The target is the hydrogenase maturation factor HypA from Methanobrevibacter, though the sequence shown may be only one domain of it. HypA proteins help deliver nickel to hydrogenase enzymes. The binder is a nanobody, a single antibody domain that reaches its target mainly through three loops, CDR1 to CDR3. Structures and outcomes here are all computed predictions; no assay has tested any of them.

Target sequence: MHSSTVVQSILNVALETAEEYDANKVTEINVEIGKLNWITTDKLKYIFSVLSKDTLAENAELIVNEADAKIKCYNCNYIGLIDNINKEIIPMVLCPKCGSHRVNVLKGYDLNIGNITIEK

Starting nanobody: QVQLVETGGGLVQTGGSLRLSCKASGRLRVIRAMGWFRQAPGKERDFVAKINLRDGSTTYADSVKGRFTISRDNASNMVYLLMNNLKPEDTAVYYCAASYNSNSYVNLPFLWAYWGQGTQVTVSS

Folding the sequences together gives this model.
Amino acid sequence: MHSSTVVQSILNVALETAEEYDANKVTEINVEIGKLNWITTDKLKYIFSVLSKDTLAENAELIVNEADAKIKCYNCNYIGLIDNINKEIIPMVLCPKCGSHRVNVLKGYDLNIGNITIEK
Amino acid sequence: QVQLVETGGGLVQTGGSLRLSCKASGRLRVIRAMGWFRQAPGKERDFVAKINLRDGSTTYADSVKGRFTISRDNASNMVYLLMNNLKPEDTAVYYCAASYNSNSYVNLPFLWAYWGQGTQVTVSS
């Protein structure tokens, strides 16, 4: 899924919310993105600024919070968070306890839309 | 929630003309653009024309520029596609679409939030 598709989905939800509540402006959109998601915060905000032009969400603040990933390791049975991810150095998810690649990612890829702040 | 209903498709001879209509209903206040796409058998859905609902500016695919005209009637929430000098390669299902964005940089199907069911246009030799 392209970054533009993700950002367009965020924008659509915000504008649908504004229409539902008869708002004149969207001022803030909170988004939670898993740390394992390939889309960077900077790219998300840049594409949002482009796509939101001439909409009720123009100049809205896109607040992006990164969520820690959680894994289950099948080598050492660790279940827990990983928050020391460096996407530039390690392209795959490894267990923080034993270094095994035999892990199941329980959460960390998702993007979720949180609160949307509007002005009436 | 926006609903789009296309009418006006049909069979026409090469060189002929048709006018497609799209009636928009529902929550339209935040919609910024309406447009037309078309899909020929075995091909992807292609951009045809777009109209910015705020300033009335229009954008056309190169293949239809000079032959097709998109227009609107704000009072009735209607958008039209007047197709002149039709060619066999214009044969396709034509879809009306609506977008929250008016940005012409992103005339791609995934940027359009609402779609009609389509109307068949067949141009015979």
């Amino acid at each position: 899924m392209h970054s533009s598709t993700v950002v367009q989905s965020i924008l659509n939800v915000a504008l649908e919310t504004a229409e539902e509540y008869d708002a004149n402006k969207v001022t803030e959109i909170n988004v939670e993105i898993g740390k394992l998601n390939w889309i960077t915060t900077d790219k998300l905000k840049y594409i949002f600024s482009v796509l939101s032009k001439d909409t009720l969400a123009e100049n809205a603040e896109l607040i992006v919070n990164e969520a820690d990933a959680k894994i289950k390791c099948y080598n050492c049975n660790y279940i827990g968070l990983i928050d020391n991810i460096n996407k530039e150095i390690i392209p795959m998810v490894l267990c923080p306890k034993c270094g095994s690649h035999r892990v199941n990612v329980l959460k960390g890829y998702d993007l979720n839309i949180g609160n949307i702040t509007i002005e009436k | 929630q926006v609903q789009l209903v296309e009418t006006g498709g049909g069979l026409v001879q090469t060189g002929g003309s048709l006018r497609l209509s799209c009636k928009a209903s529902g929550r339209l206040r935040v919609i910024r653009a309406m447009g037309w796409f078309r899909q020929a058998p075995g091909k992807e859905r292609d951009f045809v024309a777009k109209i910015n609902l705020r300033d009335g500016s229009t954008t056309y695919a190169d293949s239809v520029k000079g032959r097709f005209t998109i227009s609107r009637d704000n009072a009735s929430n209607m958008v039209y596609l007047l197709m002149n000098n039709l060619k066999p390669e214009d044969t396709a299902v034509y879809y009306c679409a609506a977008s929250y964005n008016s940005n012409s940089y992103v005339n791609l199907p995934f940027l359009w939030a609402y779609w009609g069911q389509g109307t068949q246009v067949t141009v015979s030799s």

Residues are numbered sequentially along each chain, so the nanobody numbers follow no antibody scheme. The site centers on two stretches of the target. One is a helix running from Ser4 to Glu20, with polar residues such as Gln8 and Asn12, greasy Leu15, and acidic Glu16 and Glu19. The other is a segment around Leu51 to Leu56, which includes Asp54. In the starting model, the binder's CDR1 lies near Glu19 and its CDR3 runs along the helix. Each variant below is compared with the current lead, the best design so far.

## L28P with L111G

Q: The binder's Leu28, in CDR1, only grazes the target's Glu19, while Leu111, in CDR3, packs against the target's Gln8. Would L28P plus L111G tighten or loosen the grip on the target?

A: Loosen it, and by a large margin, according to the prediction. The model finds no reliable placement for this variant, so there are no new contacts to read. Glycine has no side chain to cover Gln8, which may contribute, but the two substitutions can't be separated. The current lead stays as it is.

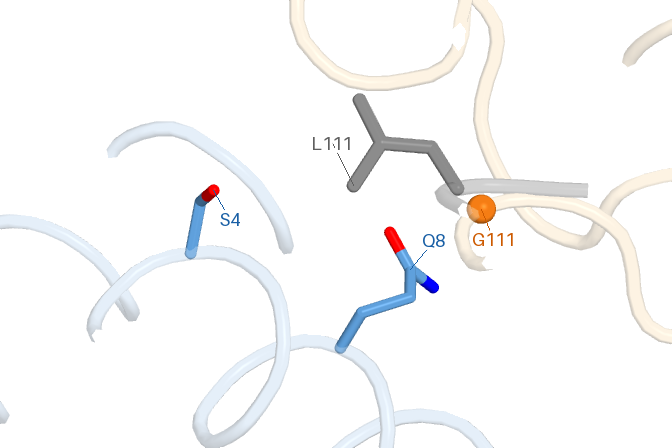
Close-up of L111G beside the target's Ser4 and Gln8, with the old side chain in gray, the new one in orange and the target's residues in blue. In every panel, a dashed line is a polar contact in that particular model; only those that persist from model to model count as bonds in the text.

## V30L

Q: Val30 of the binder's CDR1 packs on the target's Glu19 and Leu56. How would binding to the target shift if the binder took on V30L?

A: It would probably strengthen. Leu30 keeps both contacts and adds the target's Leu15. Several polar contacts from the binder's arginines to the target disappear in this model, including a salt bridge from Arg54 to Asp54, yet the prediction still favors the variant. A likely reason is that the larger greasy side chain covers more of the target's leucines. V30L joins the current lead.

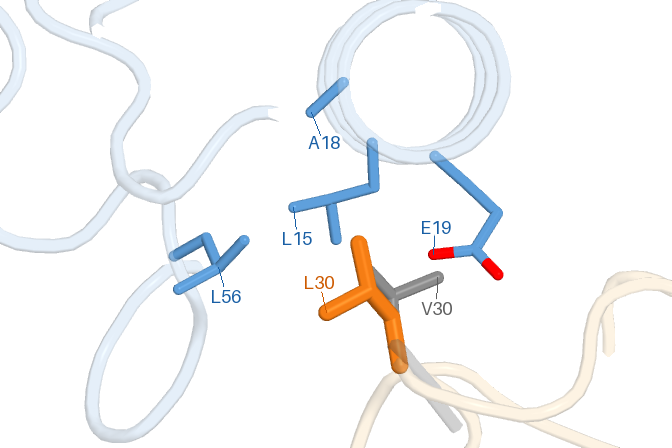
Close-up of V30L with the target's Leu15, Ala18, Glu19 and Leu56.

## R32Q with L108F

Q: In the current lead, the binder's Arg32 (CDR1) makes only marginal contact with the target's Asp54, and Leu108 (CDR3) has no steady contact with the target. Is it correct to say that the variant with R32Q and L108F outperforms the current lead in binding the target?

A: Correct; it is predicted to outperform it. The side chain of Gln32 hydrogen-bonds to the backbone of Asp54, and the backbone of the binder's Leu30 gains a hydrogen bond to the target's Glu19. Phe108 still touches nothing on the target. Glutamine's polar side chain suits that hydrogen bond, but the gain can't be assigned to either substitution alone. Both are carried forward.

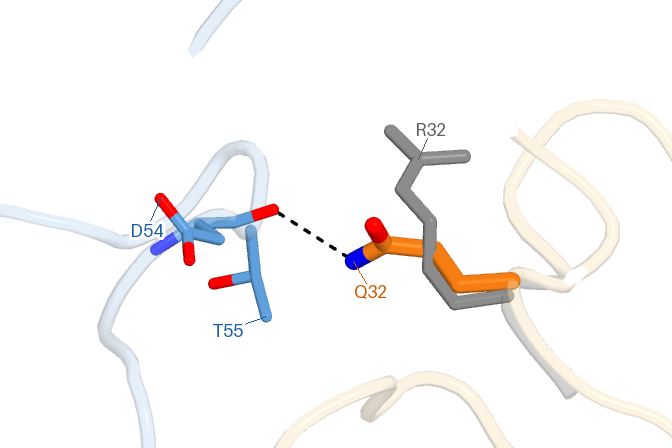
Close-up of R32Q with the target's Asp54 and Thr55.

## L111Y with Y114W

Q: Both positions are in the binder's CDR3. Leu111 packs on the target's Gln8, and Tyr114 hydrogen-bonds to the target's Glu16. Kindly let me know what you would expect L111Y with Y114W to do to the strength of binding, if anything.

A: Probably weaken it, and severely. Tyr111 does gain contacts, packing on the target's Ser4 and Gln8 and hydrogen-bonding to Ser4. Trp114 packs on Glu16 but no longer hydrogen-bonds to it, and the binder's Phe110 loses its packing on Ser4 and Gln8. The bulkier pair may crowd Phe110 out, though which substitution matters more is unknown. The current lead is unchanged.

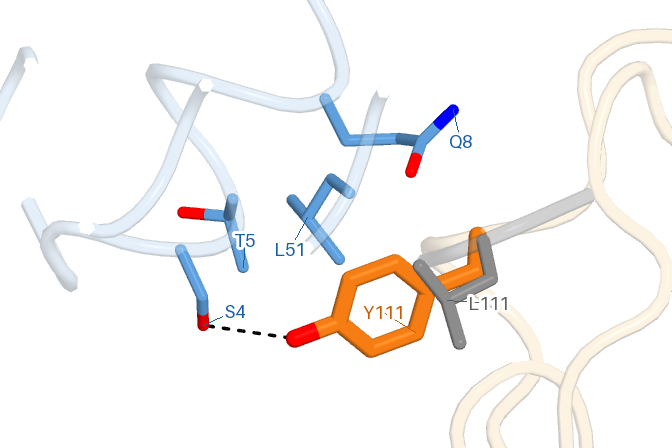
Close-up of L111Y with the target's Ser4, Thr5, Gln8 and Leu51.

## Y105V

Q: Tyr105, in the binder's CDR3, packs on the target's Leu51 and hydrogen-bonds to the backbone of the target's Val50. Might the Y105V variant be expected to bind the target more poorly?

A: Yes, poorer binding is expected. Val105 has no steady contact with the target, so both interactions vanish. Valine is smaller and has no polar group on its side chain, which plausibly explains the loss. As this is a single substitution, the predicted drop belongs to it. The current lead keeps Tyr105.

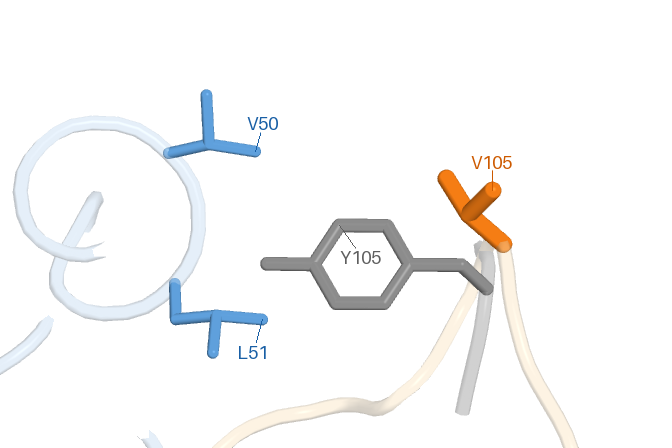
Close-up of Y105V with the target's Val50 and Leu51.

## P109A with W112Y

Q: Pro109 and Trp112 both sit in the binder's CDR3, and neither has steady contact with the target. Is this binder improved by P109A and W112Y together?

A: It appears so, in the model's estimate. Ala109 and Tyr112 don't touch the target either, so the contacts don't explain the gain. An effect on the loop's own shape is possible, but nothing here demonstrates it, and the credit can't be divided. Both substitutions enter the current lead.

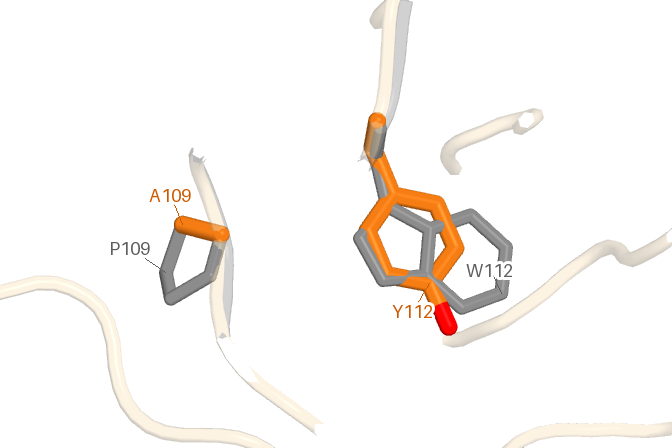
Close-up of P109A and W112Y, with no target residue near enough to be drawn.

## L30M

Q: Leu30, in the binder's CDR1, packs on the target's Leu15, Glu19 and Leu56. Would L30M tighten or loosen the grip on the target?

A: Loosen it, the prediction says. Met30 keeps all three contacts and even adds the target's Ala18, so the contact list doesn't account for the result. It is a useful warning that more contacts need not mean a better predicted binder. Leu30 remains in the current lead.

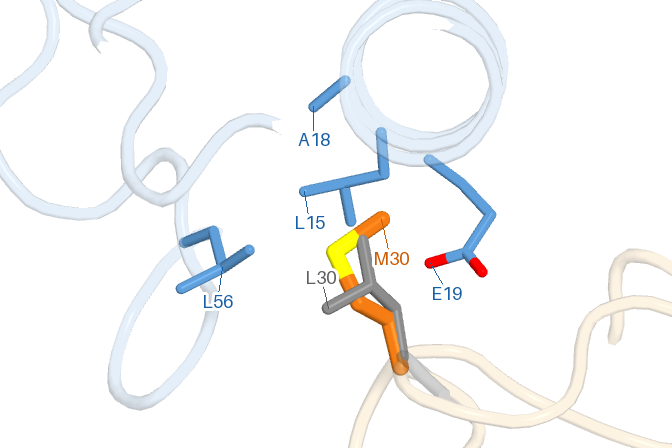
Close-up of L30M with the target's Leu15, Ala18, Glu19 and Leu56.

## R29G with Y114S

Q: The binder's Arg29 (CDR1) forms a salt bridge with the target's Glu19 and hydrogen-bonds to the backbone of Ala23. Its Tyr114 (CDR3) packs on and hydrogen-bonds to the target's Glu16. How would binding to the target shift if the binder took on R29G and Y114S?

A: It would likely weaken a great deal. Gly29 offers only a backbone hydrogen bond to Glu19, and Ser114 has no steady contact with the target. Losing a positive charge beside an acid, along with an aromatic ring, is a reasonable explanation, but the shares are unknown. The current lead stands.

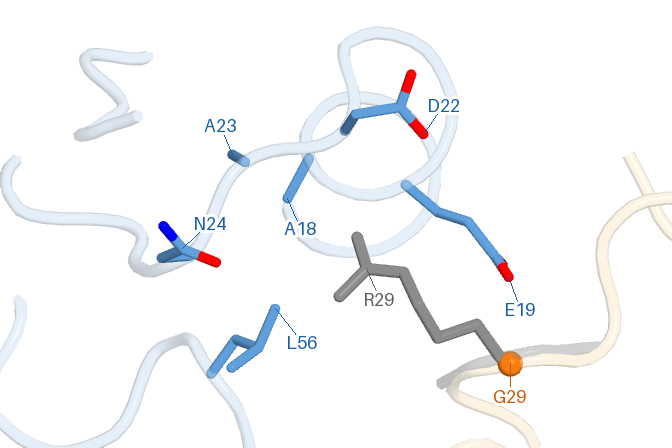
Close-up of R29G with the target's Ala18, Glu19, Asp22, Ala23, Asn24 and Leu56.

## N101G with L111A

Q: Asn101, in the binder's CDR3, hydrogen-bonds to the target's Gln8 and to the backbone of Leu51. Leu111, in the same loop, now has only slight contact with those two target residues. Is it correct to say that the variant with N101G and L111A outperforms the current lead in binding the target?

A: Incorrect; it is predicted to underperform badly. Gly101 makes neither hydrogen bond and merely brushes the target's Thr55, while Ala111 still just grazes Gln8. Glycine lacks the polar side chain that asparagine uses here, a likely part of the problem, although L111A may also contribute. Neither substitution is kept.

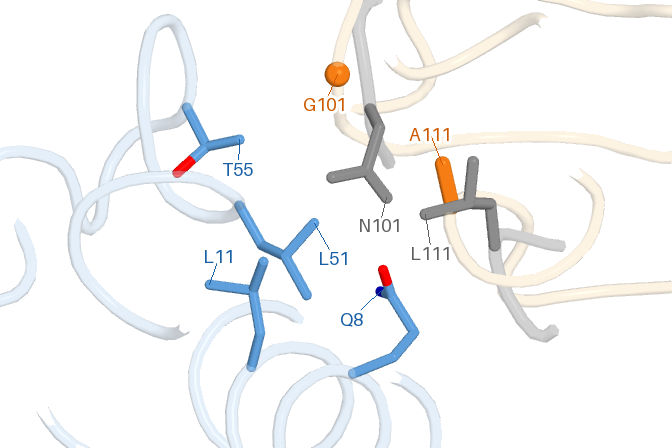
Close-up of N101G and L111A with the target's Gln8, Leu11, Leu51 and Thr55.

## R29K

Q: Here Arg29 of the binder's CDR1, with its salt bridge to the target's Glu19 and hydrogen bond to the backbone of Ala23, changes alone. Kindly let me know what you would expect R29K to do to the strength of binding, if anything.

A: Probably weaken it. Lys29 keeps the positive charge, yet the model shows no salt bridge, only a hydrogen bond from the residue's backbone to Glu19. The backbone of the binder's Leu28 adds another to the same glutamate. Charge alone seems not to replace what arginine does here. Arg29 stays in the current lead.

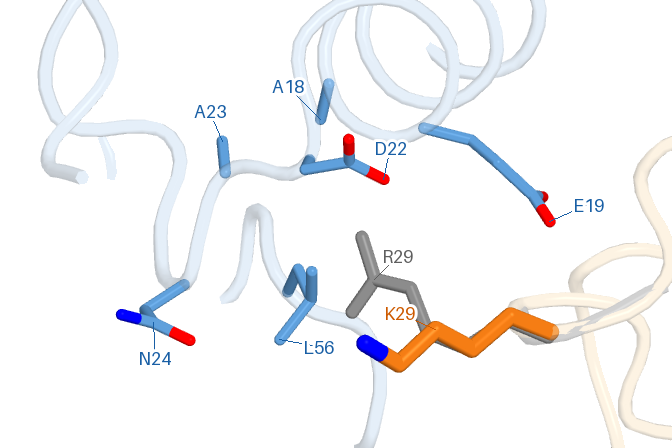
Close-up of R29K with the target's Ala18, Glu19, Asp22, Ala23, Asn24 and Leu56.

## R27L

Q: Arg27, in the binder's CDR1, packs on the target's Glu19 and Glu20. Might the R27L variant be expected to bind the target more poorly?

A: Yes, much poorer binding is expected. Leu27 packs on the same two glutamates, and the binder's Arg29 gains a salt bridge with the target's Asp22. The contacts are therefore preserved in number but not in kind: a greasy side chain against two acidic ones is probably a poor match. The current lead keeps Arg27.

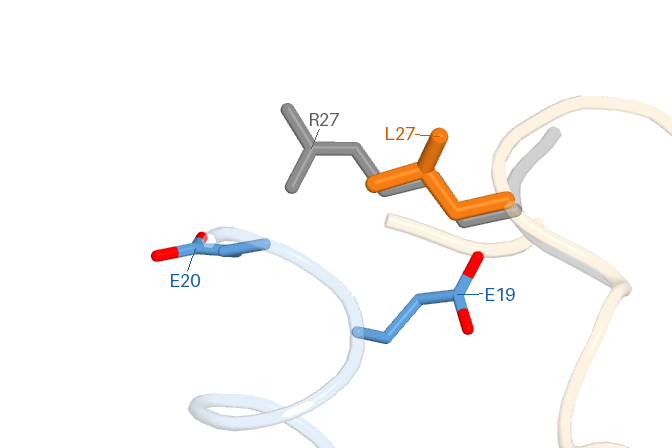
Close-up of R27L with the target's Glu19 and Glu20.

## R27G with S102D

Q: The binder's Arg27 (CDR1) packs on the target's Glu19 and Glu20, while Ser102 (CDR3) has only slight contact with the target's Asp54. Is this binder improved by R27G and S102D?

A: It appears not; the prediction is about level. Gly27 scarcely reaches Glu19, and Asp102 has no steady contact with the target. Elsewhere, the binder's Arg29 gains a hydrogen bond to the backbone of the target's Ala18 and Asn101 packs on Leu11, while Tyr114 loses its packing on Glu16. These gains may offset the losses. With no predicted advantage, the current lead is retained.

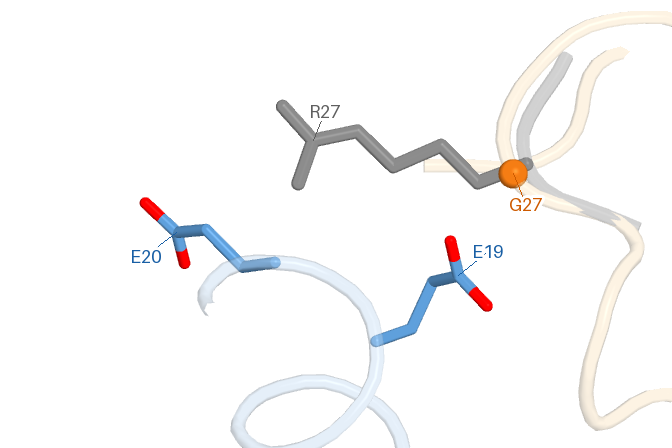
Close-up of R27G with the target's Glu19 and Glu20.

## F110Y with A113G

Q: Phe110, in the binder's CDR3, packs on the target's Ser4, Thr5 and Gln8. Ala113, in the same loop, lightly touches the target's Asn12. Would F110Y plus A113G tighten or loosen the grip on the target?

A: Loosen it, by a wide margin in the prediction. Tyr110 still packs on Ser4 and Gln8 but loses Thr5, and Gly113 touches Asn12 as lightly as before. The added polar hydroxyl may fit less well than phenylalanine's plain ring, but A113G could matter too. The current lead holds.

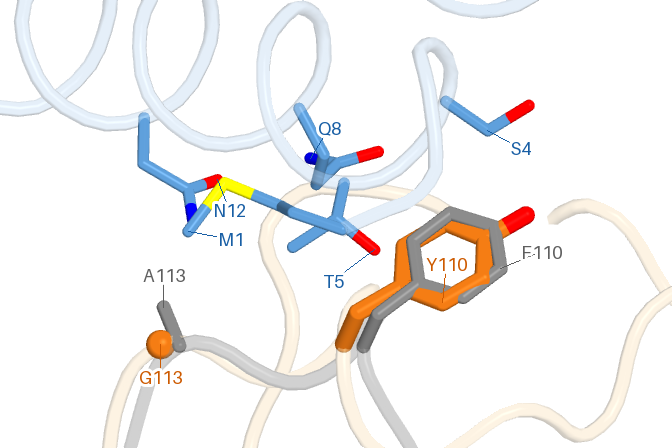
Close-up of F110Y and A113G with the target's Met1, Ser4, Thr5, Gln8 and Asn12.

## F110P

Q: Now Phe110 of the binder's CDR3, packed on the target's Ser4, Thr5 and Gln8, changes by itself. How would binding to the target shift if the binder took on F110P?

A: It would likely weaken. Pro110 packs only on Thr5, and the binder's Tyr114 loses its packing on the target's Glu16. The binder's Arg54 gains packing on Asp54, evidently without making up the difference. Proline is smaller and has no aromatic ring, so it covers less of the helix. Phe110 remains in the current lead.

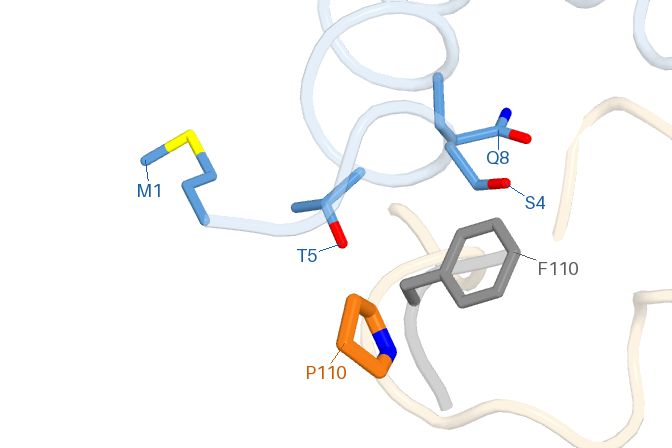
Close-up of F110P with the target's Met1, Ser4, Thr5 and Gln8.

## Y100K with L111D

Q: Tyr100, in the binder's CDR3, packs on the target's Asn12, Leu15 and Glu16, and Leu111 lightly touches Gln8 and Leu51. Is it correct to say that the variant with Y100K and L111D outperforms the current lead in binding the target?

A: Incorrect; it is predicted to fall far short. The model gives no trustworthy placement, so the new contacts are unknown. Replacing an aromatic ring and a greasy side chain with two charged ones probably sacrifices packing, but the pair can't be untangled. The current lead is unaltered.

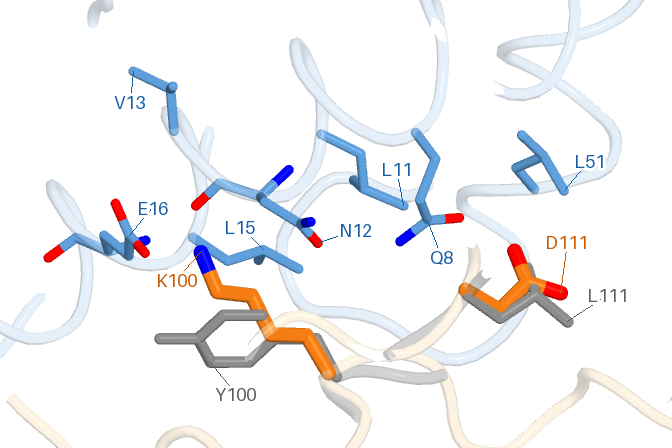
Close-up of Y100K and L111D, laid onto the earlier design's pose, with target residues including Gln8, Asn12, Leu15, Glu16 and Leu51.

## Q32F

Q: The side chain of Gln32, in the binder's CDR1, hydrogen-bonds to the backbone of the target's Asp54. Kindly let me know what you would expect Q32F to do to the strength of binding, if anything.

A: Probably weaken it. Phe32 packs on the target's Asp54 and Thr55 but can't make the side-chain hydrogen bond. The binder's Leu30 also loses its packing on the target's Leu15, and Tyr114 its packing on Glu16. A greasy ring beside an acid seems a poor exchange for a polar partner. The current lead keeps Gln32.

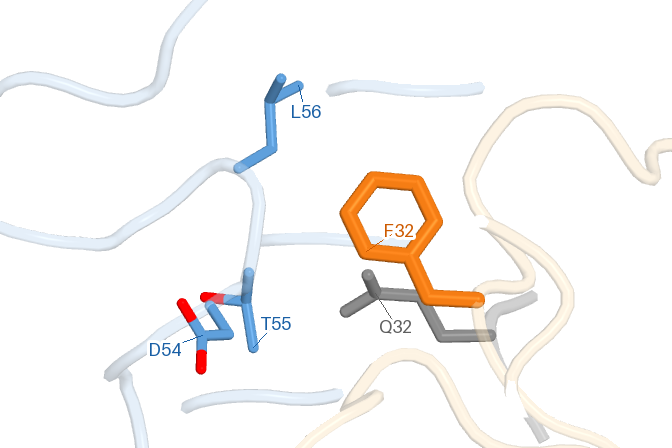
Close-up of Q32F with the target's Asp54, Thr55 and Leu56.

## F110Y with Y114D

Q: In the binder's CDR3, Phe110 packs on the target's Ser4, Thr5 and Gln8, while Tyr114 packs on and hydrogen-bonds to the target's Glu16. Might the variant with F110Y and Y114D be expected to bind the target more poorly?

A: Yes, far poorer binding is expected. No dependable placement emerges, so no new contacts can be described. Asp114 would bring a negative charge toward the acidic Glu16, a probable source of repulsion, though F110Y may share the blame. Both substitutions are dropped.

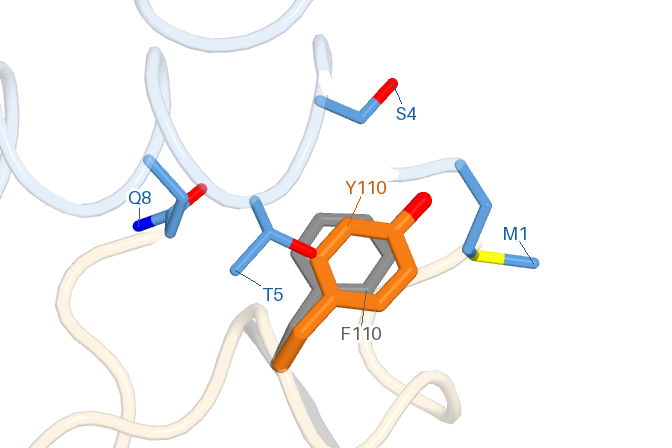
Close-up of F110Y, laid onto the earlier design's pose, with the target's Met1, Ser4, Thr5 and Gln8.

## R29Y with L30A

Q: These neighbors sit in the binder's CDR1. Arg29 has its salt bridge to the target's Glu19 and its hydrogen bond to the backbone of Ala23; Leu30 packs on the target's Leu15, Glu19 and Leu56. Is this binder improved by R29Y and L30A?

A: It appears not; predicted binding worsens greatly. Tyr29 packs on Glu19 and Leu56, and Ala30 keeps those two contacts but loses Leu15. The binder's Arg27 gains a salt bridge with the target's Asp22, while Tyr114 loses all its contact with Glu16. Arginine's charge and leucine's bulk are both gone, so either may be responsible. The current lead remains.

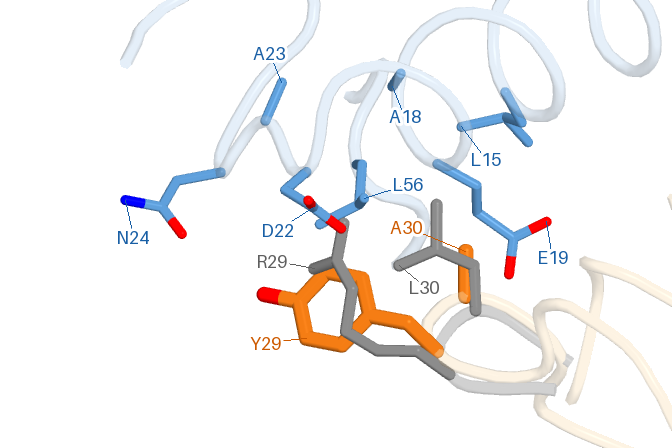
Close-up of R29Y and L30A with target residues including Leu15, Glu19, Ala23 and Leu56.

## What this target wants from a binder

The best design overall is the starting nanobody with V30L, R32Q, L108F, P109A and W112Y, and it is predicted to bind far better than the start.

Final design: QVQLVETGGGLVQTGGSLRLSCKASGRLRLIQAMGWFRQAPGKERDFVAKINLRDGSTTYADSVKGRFTISRDNASNMVYLLMNNLKPEDTAVYYCAASYNSNSYVNFAFLYAYWGQGTQVTVSS

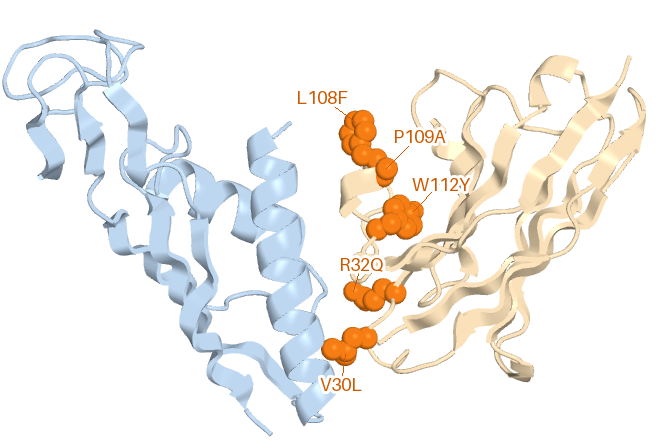
The whole final complex, with the target in pale blue, the binder in pale orange and the side chains that differ from the start as orange spheres.

In CDR1, the predictions favor arginine at 29, where it pairs with the target's Glu19; even lysine is predicted to be worse. Position 30 favors leucine, which reaches the target's Leu15 and Leu56, over valine or methionine. Position 32 favors glutamine, with its hydrogen bond to the backbone of Asp54, over phenylalanine. At 27, leucine is best avoided beside Glu19 and Glu20, but arginine isn't clearly essential, since glycine comes out level when paired with S102D.

In CDR3, aromatic side chains carry much of the modelled contact. Phe110 covers the start of the helix, and proline there is predicted to be worse. Tyr105 is favored over valine. Tyr100 and Tyr114, near Glu16, and Asn101, with its hydrogen bonds to Gln8 and Leu51, also look worth keeping, but their replacements were only modelled alongside other changes, so that advice is less certain. The same caution applies to Leu111.

Finally, the gain from P109A with W112Y comes from positions that don't touch the target. The predictions favor looking beyond direct contacts, while leaving the reason open.